Biochemist: The target is the UPF0235 protein DK306_000402, and the binder is a 90-residue minibinder. Here are the two starting sequences.
Target: MLNTDHDAAAVRIRVRLLPRARGDAIVGRDDSTGESVLRVRVAAPPLDGRANAALVKRLSKALGAARRDVVVVQGERQRDKLVEVRGLSEEELRRRLASD
Starting binder: GTLILKVRGDTVFVFAEGDEDNSVTFTLTDVSDADTEYKSDGTYVFTFTVTATDADGNTYEFDSRLEYPDNDPNYDPSTARVESYREVAR

Modelled complex:
Amino acid sequence: MLNTDHDAAAVRIRVRLLPRARGDAIVGRDDSTGESVLRVRVAAPPLDGRANAALVKRLSKALGAARRDVVVVQGERQRDKLVEVRGLSEEELRRRLASD
Amino acid sequence: GTLILKVRGDTVFVFAEGDEDNSVTFTLTDVSDADTEYKSDGTYVFTFTVTATDADGNTYEFDSRLEYPDNDPNYDPSTARVESYREVAR
Repeated sequence: MLNTDHDAAAVRIRVRLLPRARGDAIVGRDDSTGESVLRVRVAAPPLDGRANAALVKRLSKALGAARRDVVVVQGERQRDKLVEVRGLSEEELRRRLASD
Repeated sequence: GTLILKVRGDTVFVFAEGDEDNSVTFTLTDVSDADTEYKSDGTYVFTFTVTATDADGNTYEFDSRLEYPDNDPNYDPSTARVESYREVAR
């Protein structure tokens, strides 16, 4: 019987993926409805999941998380996505996004 | 007619619109960053270049256009229209 501690700390964040501006960037948060939506711009076209890969790469960099621990779990084909980050507490995630 | 480009993993399929079963296949080598325009009808237009090689090792650039409706949550952006293409020197 296998138990893994890897899933003990996982946080889900809502992301609005925006088309290119000047490069890949986290451009803000919208807290107006009581649930934060992170706005992220990517330069890659949406072709064959490339925008999602760019999103994962940018969040991984901002959070200091491995790319395999940053997963789009809903909205793979939509601009509004649910992203799961593994291995960070909610407090740690907020702190790392604030300093990005 | 209009040529369509479809990417699945490292494979690029190019075919006449409506005739996907007669596609020509290439190995993907690069997809450029997109130039993005927002149309008044609520559609994002991405223009970018797909670079791929055929089975003989010839390299092609496909200038590509993808329209992504702002308000369609079920859009599947696996295909693009080929605006022009060229063989490039190795």
How does the starting design sit?

Structural biologist: It lays a face of β-strands and some loops against the target's Ala43 to Arg50 stretch, and also reaches Pro19 and Arg79. On the binder, Phe46, Phe48, Leu66 and Tyr68 cover target Pro45, Pro46 and Leu47, while Tyr44 rests on Pro19 and Arg79. Val7 packs against Leu47 and Asp48, and Val31 against Pro45 and Arg50. Binder Asp70 forms a salt bridge with target Arg79. The poses are models, and every effect on binding we discuss comes from a computed interface score, not from an experiment.

Biochemist: This design is our first template. What does the round with R8E, D33S and P77F do?

Structural biologist: By the model, the trio is less likely to bind, so the template stays. Binder Arg8, on strand 1, only grazes target Asp48. Asp33 sits in a loop against Ala43, and Pro77, in another loop, packs on Pro46 and pairs backbone to backbone with Asp48. The edited design is not placed confidently, so its new contacts can't be read. One possible factor is charge, since R8E puts an acid near the acidic Asp48.

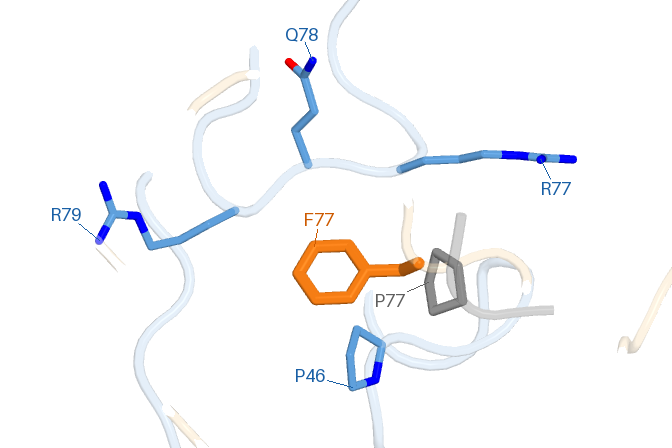
Close-up of P77F with target residues Pro46, Arg77, Gln78 and Arg79; the old side chain is gray, the new one orange and the target blue. Dashes in these pictures mark polar contacts in a single prediction; the text goes by what most predictions agree on, which may be fewer bonds.

Biochemist: Next come G9R, V31E and D70Q, on the same template. How do they fare?

Structural biologist: Predicted binding is much weaker, and none of the three is kept. Gly9, in a loop, gives a backbone hydrogen bond to target Asp48. Val31, on strand 3, packs on Pro45 and Arg50, and Asp70 holds its salt bridge with Arg79. The model has no reliable pose for the variant. A charged glutamate is probably a poor replacement for valine's greasy contact with Pro45, but the round can't separate the edits.

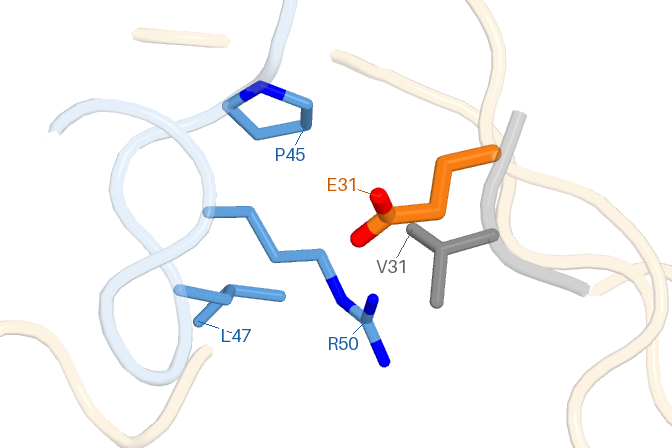
Close-up of V31E with target residues Pro45, Leu47 and Arg50.

Biochemist: What about F48V with D76E?

Structural biologist: The pair is expected to hurt, though not drastically, and the template is unchanged. Phe48, on strand 5, covers target Pro45 and Leu47, while Asp76 is a loop residue at the margin of Arg77. The new contacts are too uncertain to describe. Valine is smaller than phenylalanine and likely covers less of that greasy patch.

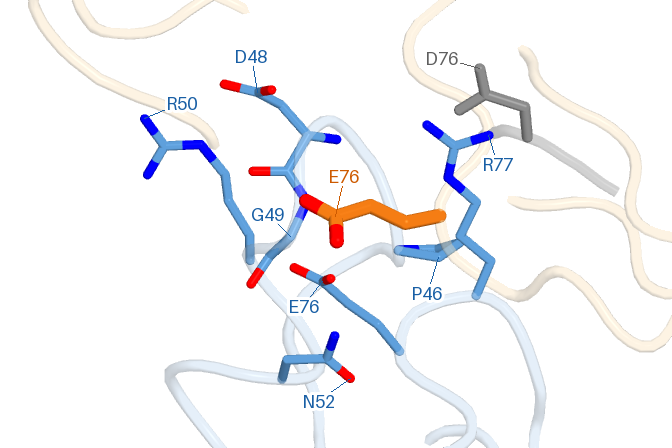
Close-up of D76E, laid onto the earlier design's pose, with target residues Pro46, Asp48, Gly49, Arg50, Asn52, Glu76 and Arg77.

Biochemist: Then R8N, V31K and F46W together?

Structural biologist: This design is far less likely to bind, by the model, so we keep the template. Phe46, on strand 5, packs on target Pro19 and Pro46, Val31 covers Pro45 and Arg50, and Arg8 is marginal. Again the variant's pose can't be trusted. Lysine at 31 would bring a positive charge close to Arg50, which may well be unfavorable.

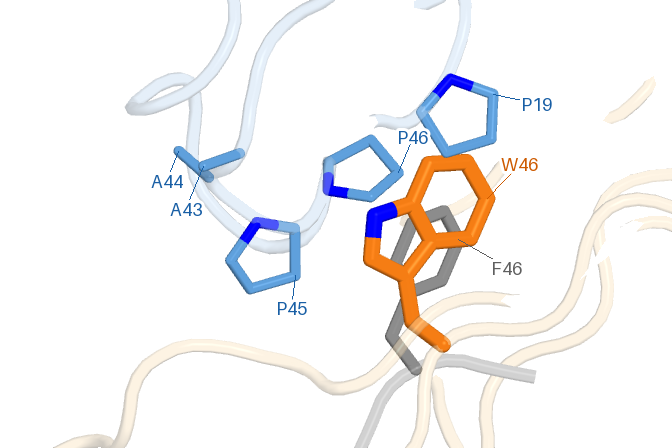
Close-up of F46W with target residues Pro19, Ala43, Ala44, Pro45 and Pro46.

Biochemist: Now V31A, A34L and F48R.

Structural biologist: A large predicted loss, and the edits are dropped. Ala34 is a loop residue that pairs backbone to backbone with target Ala43 and also touches Pro45. Val31 and Phe48 both press on Pro45 as well, so all three edits fall around one spot. No dependable pose shows what replaces those contacts. Arginine's charge is likely a bad match for the greasy surface under Phe48.

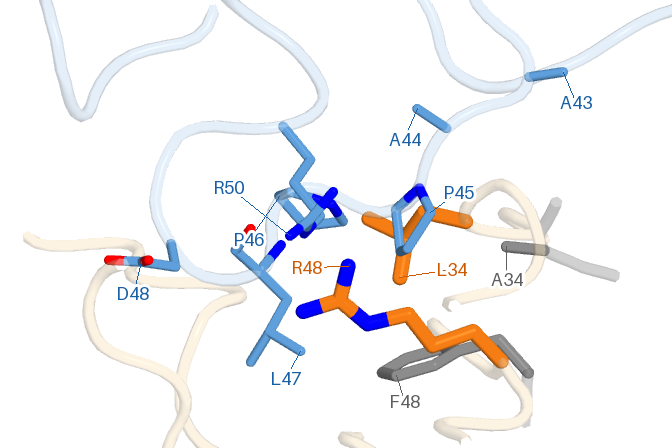
Close-up of A34L and F48R, laid onto the earlier design's pose, with target residues Ala43, Ala44, Pro45, Pro46, Leu47, Asp48 and Arg50.

Biochemist: How does the round with V7I, F46N and D70S turn out?

Structural biologist: Predicted binding is much weaker here too, and the template remains. Val7, on strand 1, packs on target Leu47 and Asp48; Phe46 sits on the two prolines, 19 and 46; Asp70 pairs with Arg79. The model can't place the new side chains with confidence. Asparagine is polar and smaller than phenylalanine, so it probably makes a poorer partner for prolines.

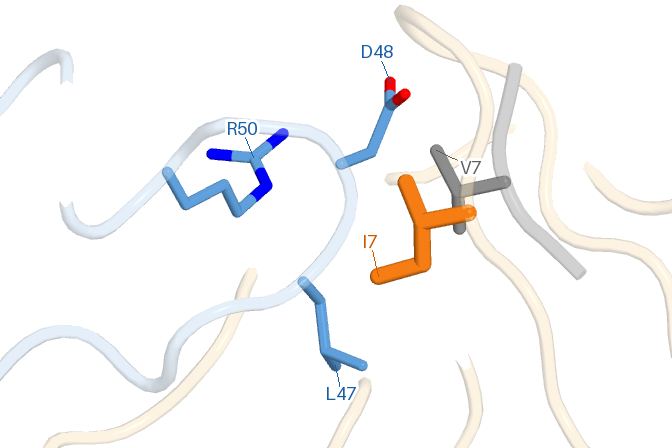
Close-up of V7I with target residues Leu47, Asp48 and Arg50.

Biochemist: F46W comes back, now with L66Q and D70E. Any different?

Structural biologist: Binding is predicted to be about the same, so the edits are not carried forward. This time the pose is readable. Trp46 keeps Pro19 and Pro46, adds Pro45, and its side chain hydrogen-bonds to the backbone of Ala44. Gln66 still packs on Pro46 and Leu47, and its side chain bonds to Leu47's backbone. Glu70 keeps the salt bridge with Arg79 and adds one with Arg16. Binder Ala34, however, loses its packing on Pro45. The contacts don't explain why these additions bring no predicted gain.

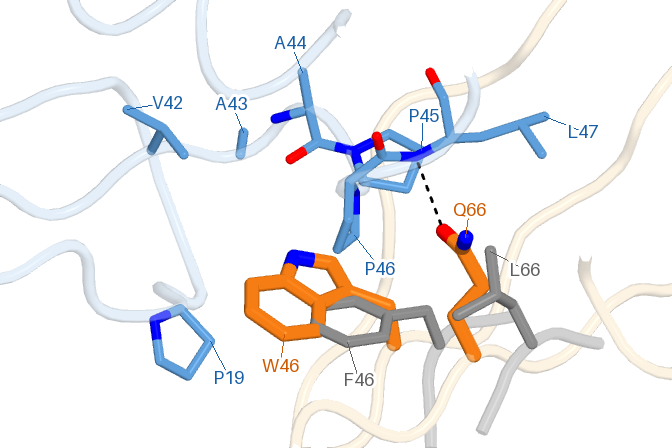
Close-up of F46W and L66Q with target residues Pro19, Val42, Ala43, Ala44, Pro45, Pro46 and Leu47.

Biochemist: Next, L28P and A34L.

Structural biologist: The pair is expected to hurt badly, and the template stands. Leu28, on strand 3, is only at the edge of target Arg50, whereas Ala34 has its backbone pairing with Ala43 and its contact with Pro45. The resulting interface isn't predicted confidently. Proline tends to disrupt strands, so L28P may harm the binder's own fold, but A34L can't be cleared.

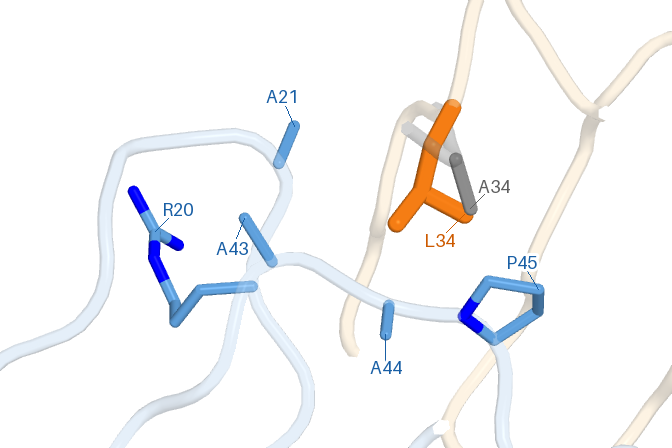
Close-up of A34L with target residues Arg20, Ala21, Ala43, Ala44 and Pro45.

Biochemist: And A34N, F48L and Y68I?

Structural biologist: By the model, this one is far less likely to bind, and nothing is kept. Tyr68, on strand 6, packs on target Pro46 and uses its side chain to hydrogen-bond to the backbone of Arg77. Ala34 and Phe48 have the contacts already described. The new arrangement is unclear. Isoleucine's side chain can't form a hydrogen bond, so that link to Arg77 is presumably lost.

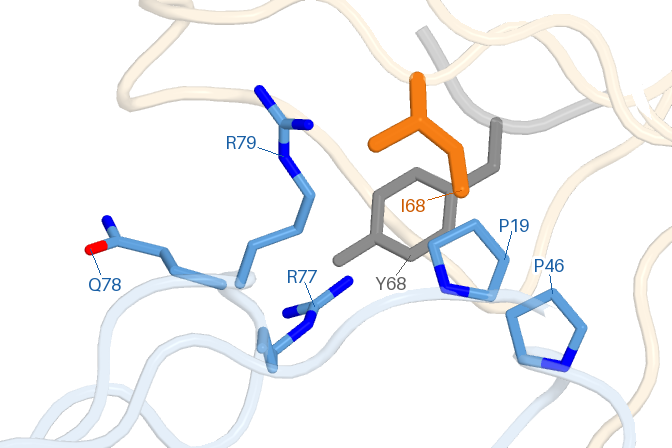
Close-up of Y68I with target residues Pro19, Pro46, Arg77, Gln78 and Arg79.

Biochemist: Then a round with Y44M and V50W.

Structural biologist: Predicted binding drops sharply, so the template is the same as before. Tyr44, on strand 5, lies against target Pro19 and Arg79. Val50, further along that strand, just reaches Leu47. What the new residues touch is uncertain. Methionine lacks tyrosine's large aromatic ring, which may be what suits Pro19 and Arg79.

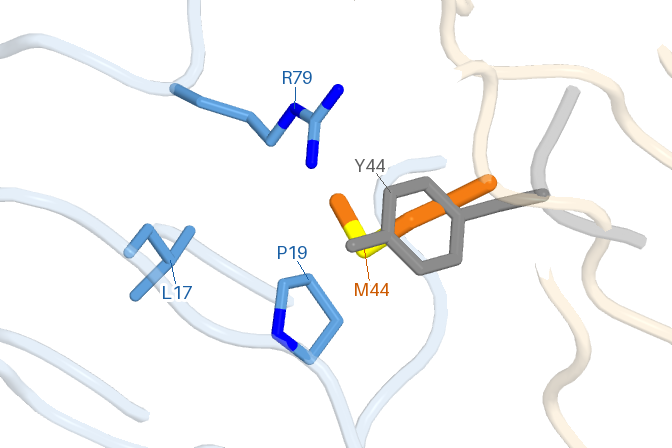
Close-up of Y44M with target residues Leu17, Pro19 and Arg79.

Biochemist: What of A34E paired with D70S?

Structural biologist: This is expected to hurt a great deal, and both edits are left behind. The template's Ala34 sits close to target Ala43 and Pro45, and its Asp70 pairs with Arg79. The variant gives no trustworthy view of either position. Serine has no charge to offer Arg79, so losing the salt bridge is a likely part of the cost.

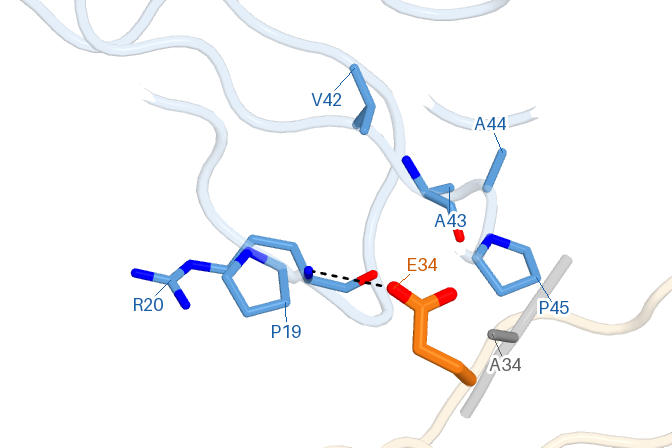
Close-up of A34E with target residues Pro19, Arg20, Val42, Ala43, Ala44 and Pro45.

Biochemist: Now V7I, D70R and D76E.

Structural biologist: The model makes this design less likely to bind, by a plain margin, and the template holds. Val7 has been packing on target Leu47 and Asp48, Asp70 pairing with Arg79, and Asp76 sitting at the edge of Arg77. The new pose is not reliable. Arginine at 70 would face Arg79 with the same charge, a probable source of repulsion.

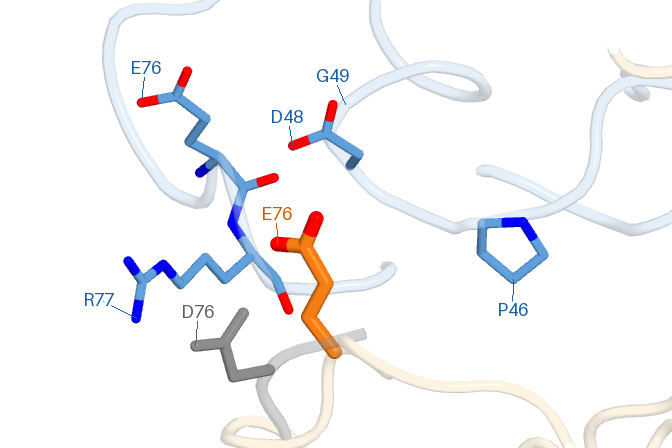
Close-up of D76E with target residues Pro46, Asp48, Gly49, Glu76 and Arg77.

Biochemist: D33S and P77F return, this time with N74H.

Structural biologist: Predicted binding is far stronger, and all three edits enter the template. Ser33 still packs on target Ala43. His74, in a loop where asparagine had no steady contact, now packs on Arg77. Phe77 stays on Pro46, keeps the backbone pairing with Asp48 and adds one with Pro46. Nearby, binder Pro73 gains backbone pairing with Arg79, and Tyr75 packs on Leu17 and Pro46. Some contacts go: Thr36 with Pro19, Leu66 with Leu47, and Tyr68 with Pro46. Phenylalanine's broad aromatic surface may suit Pro46. D33S and P77F did poorly beside R8E, so dropping R8E, adding N74H, or both could account for the difference.

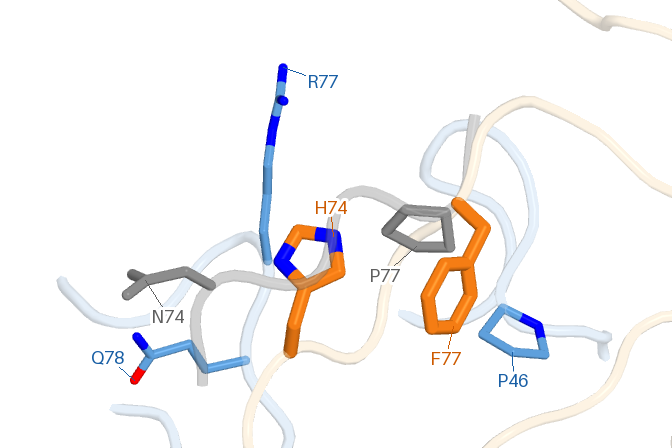
Close-up of P77F and N74H with target residues Pro46, Arg77 and Gln78.

Biochemist: On that new template, what do E83V and E87P do?

Structural biologist: They are expected to help, and both are carried forward. Yet both sit on strand 7, with no steady contact to the target before or after. The one listed change is a loss, binder Tyr75 coming off target Gln78. The contacts therefore don't explain the gain.

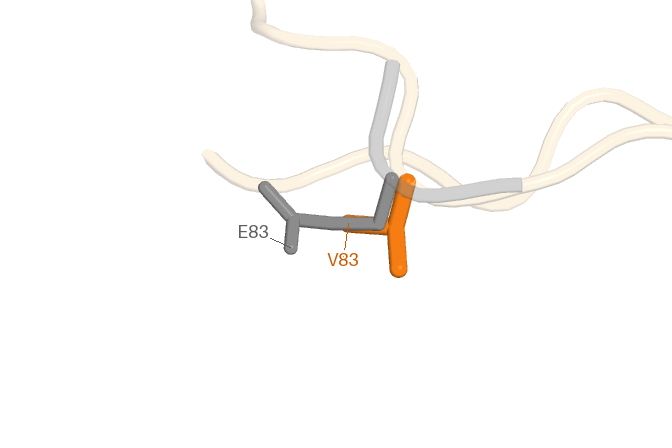
Close-up of E83V, with no target residue close enough to be drawn.

Biochemist: Next, S33T, Y44H and Y75L.

Structural biologist: By the model, the triple is much less likely to bind, so the template keeps its serine and two tyrosines. Thr33 still packs on target Ala43. Leu75 holds Leu17, Pro19, Pro46 and Arg79, adds Gln78, and keeps its backbone pairing with Arg77. His44 is where contact fades: Tyr44 packed on Pro19, but histidine only brushes Arg79. Its smaller ring may cover too little. Binder Leu66 also leaves Pro46 and Asp76 leaves Asp48, while Thr36 and Tyr38 gain contacts with Arg20.

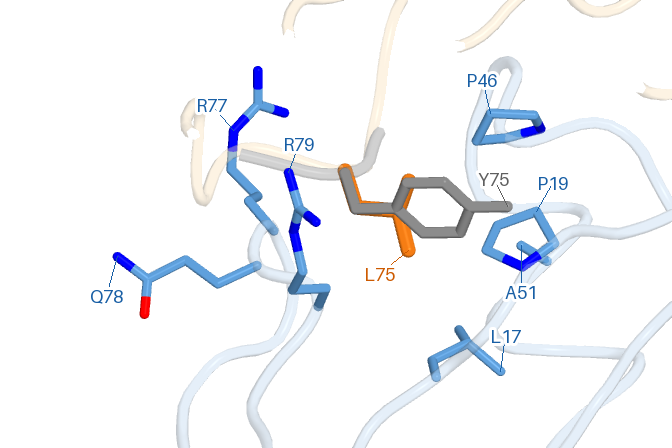
Close-up of Y75L with target residues Leu17, Pro19, Pro46, Ala51, Arg77, Gln78 and Arg79.

Biochemist: How about R8E with Y68K?

Structural biologist: Predicted binding is weaker, and neither edit is adopted. In the current template Tyr68 is only marginally in touch with target Arg79. Lys68 sits near that arginine with the same positive charge, which probably repels. Position 8 stays at the fringe of Asp48 either way, and a new contact between binder Tyr75 and target Ala51 doesn't make up the difference.

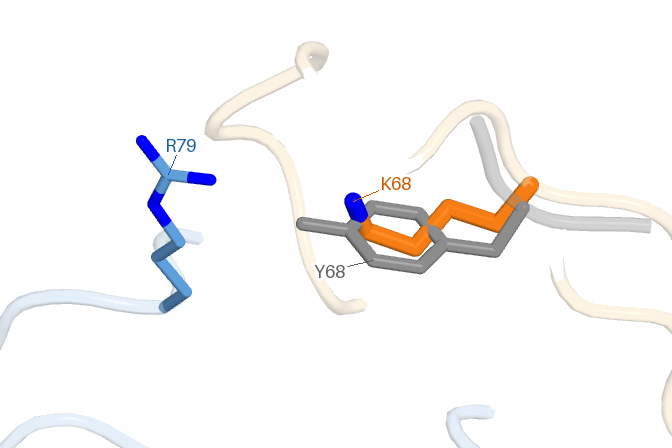
Close-up of Y68K with target residue Arg79.

Biochemist: Then R8K, P73G and F77M.

Structural biologist: A severe predicted loss, and the template is untouched. Gly73 keeps the backbone pairing with target Arg79, and Lys8 remains marginal. Met77 retains its backbone pairing with Pro46 and Asp48, but its side chain no longer packs on Pro46. Losing the aromatic ring is a reasonable suspect. Binder Leu66 comes off Pro46 too, while Asp70 trades a backbone hydrogen bond to Arg79 for a salt bridge with it.

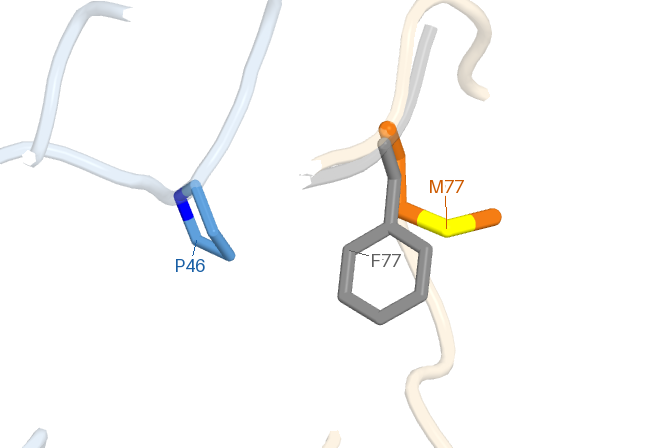
Close-up of F77M with target residue Pro46.

Biochemist: And V31T, F46E and F48D?

Structural biologist: These are expected to hurt badly, and the template stays put. Val31, Phe46 and Phe48 together cover target Pro19, Pro45, Pro46, Leu47 and Arg50. The variant can't be placed with confidence. Two acids set against mostly greasy residues are a likely liability.

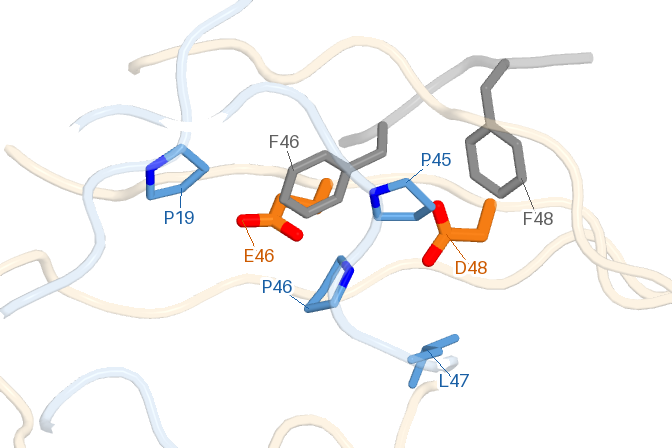
Close-up of F46E and F48D with target residues Pro19, Pro45, Pro46 and Leu47.

Biochemist: What happens with A34V, L66A and H74Q?

Structural biologist: The design becomes far less likely to bind, by the model, and the edits are rejected. Ala34 pairs with target Ala43 and touches Pro45, Leu66 packs on Pro46, and His74 on Arg77. The replacements have no dependable pose. Alanine at 66 is smaller than leucine and probably covers less of Pro46.

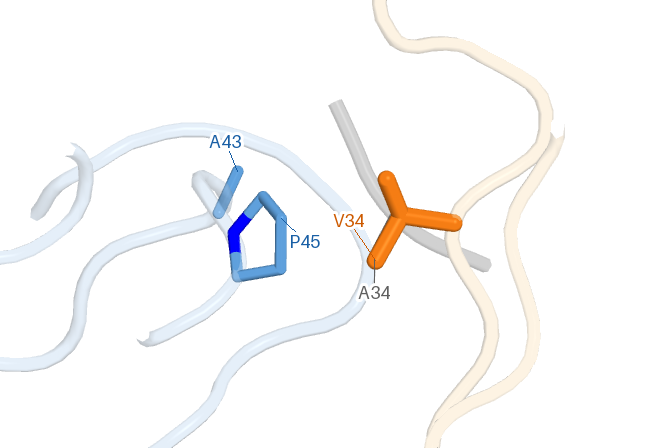
Close-up of A34V with target residues Ala43 and Pro45.

Biochemist: So which design is the best overall?

Structural biologist: The one from the round that added E83V and E87P. Relative to the start it carries D33S, N74H, P77F, E83V and E87P. Its binding is predicted to be far stronger than the starting design's, and its modelled interface is confident.
Best design: GTLILKVRGDTVFVFAEGDEDNSVTFTLTDVSSADTEYKSDGTYVFTFTVTATDADGNTYEFDSRLEYPDNDPHYDFSTARVVSYRPVAR

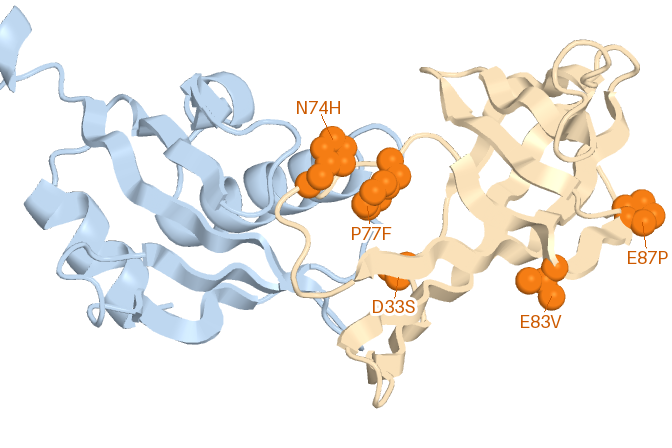
The whole final complex, with the target pale blue, the binder pale orange and the side chains that differ from the start shown as orange spheres.

Biochemist: What, then, does this target want from a binder?

Structural biologist: The predictions favor a greasy, partly aromatic face over target Pro19, Pro45, Pro46 and Leu47. At binder position 48, phenylalanine outdoes every set containing valine, leucine, arginine or aspartate. Position 46 favors a large aromatic: tryptophan held level in one round, while sets with asparagine or glutamate fell far behind. Tyrosine is favored at 44, and phenylalanine at 77 looks better than methionine. At 66, leucine or glutamine can cover Pro46, while alanine appeared only in a losing set.

Biochemist: And around the edges of that face?

Structural biologist: Valine is favored at 31, beside Pro45 and Arg50, over alanine, threonine or either charge. Alanine is favored at 34, next to Ala43, as every round with a larger residue there lost heavily. Near Arg79, an acid at 70 seems wise; neutral or positive replacements all came in losing sets. Positive charge at 68 is best avoided too. Keeping Gly9 and Asp76, which reach Asp48 in the best design, is the cautious choice.

Biochemist: How firm is all that?

Structural biologist: Only moderately. Every round combined edits, so no single change is proven responsible. The strand 7 edits also show that a predicted gain can come without any target contact to explain it.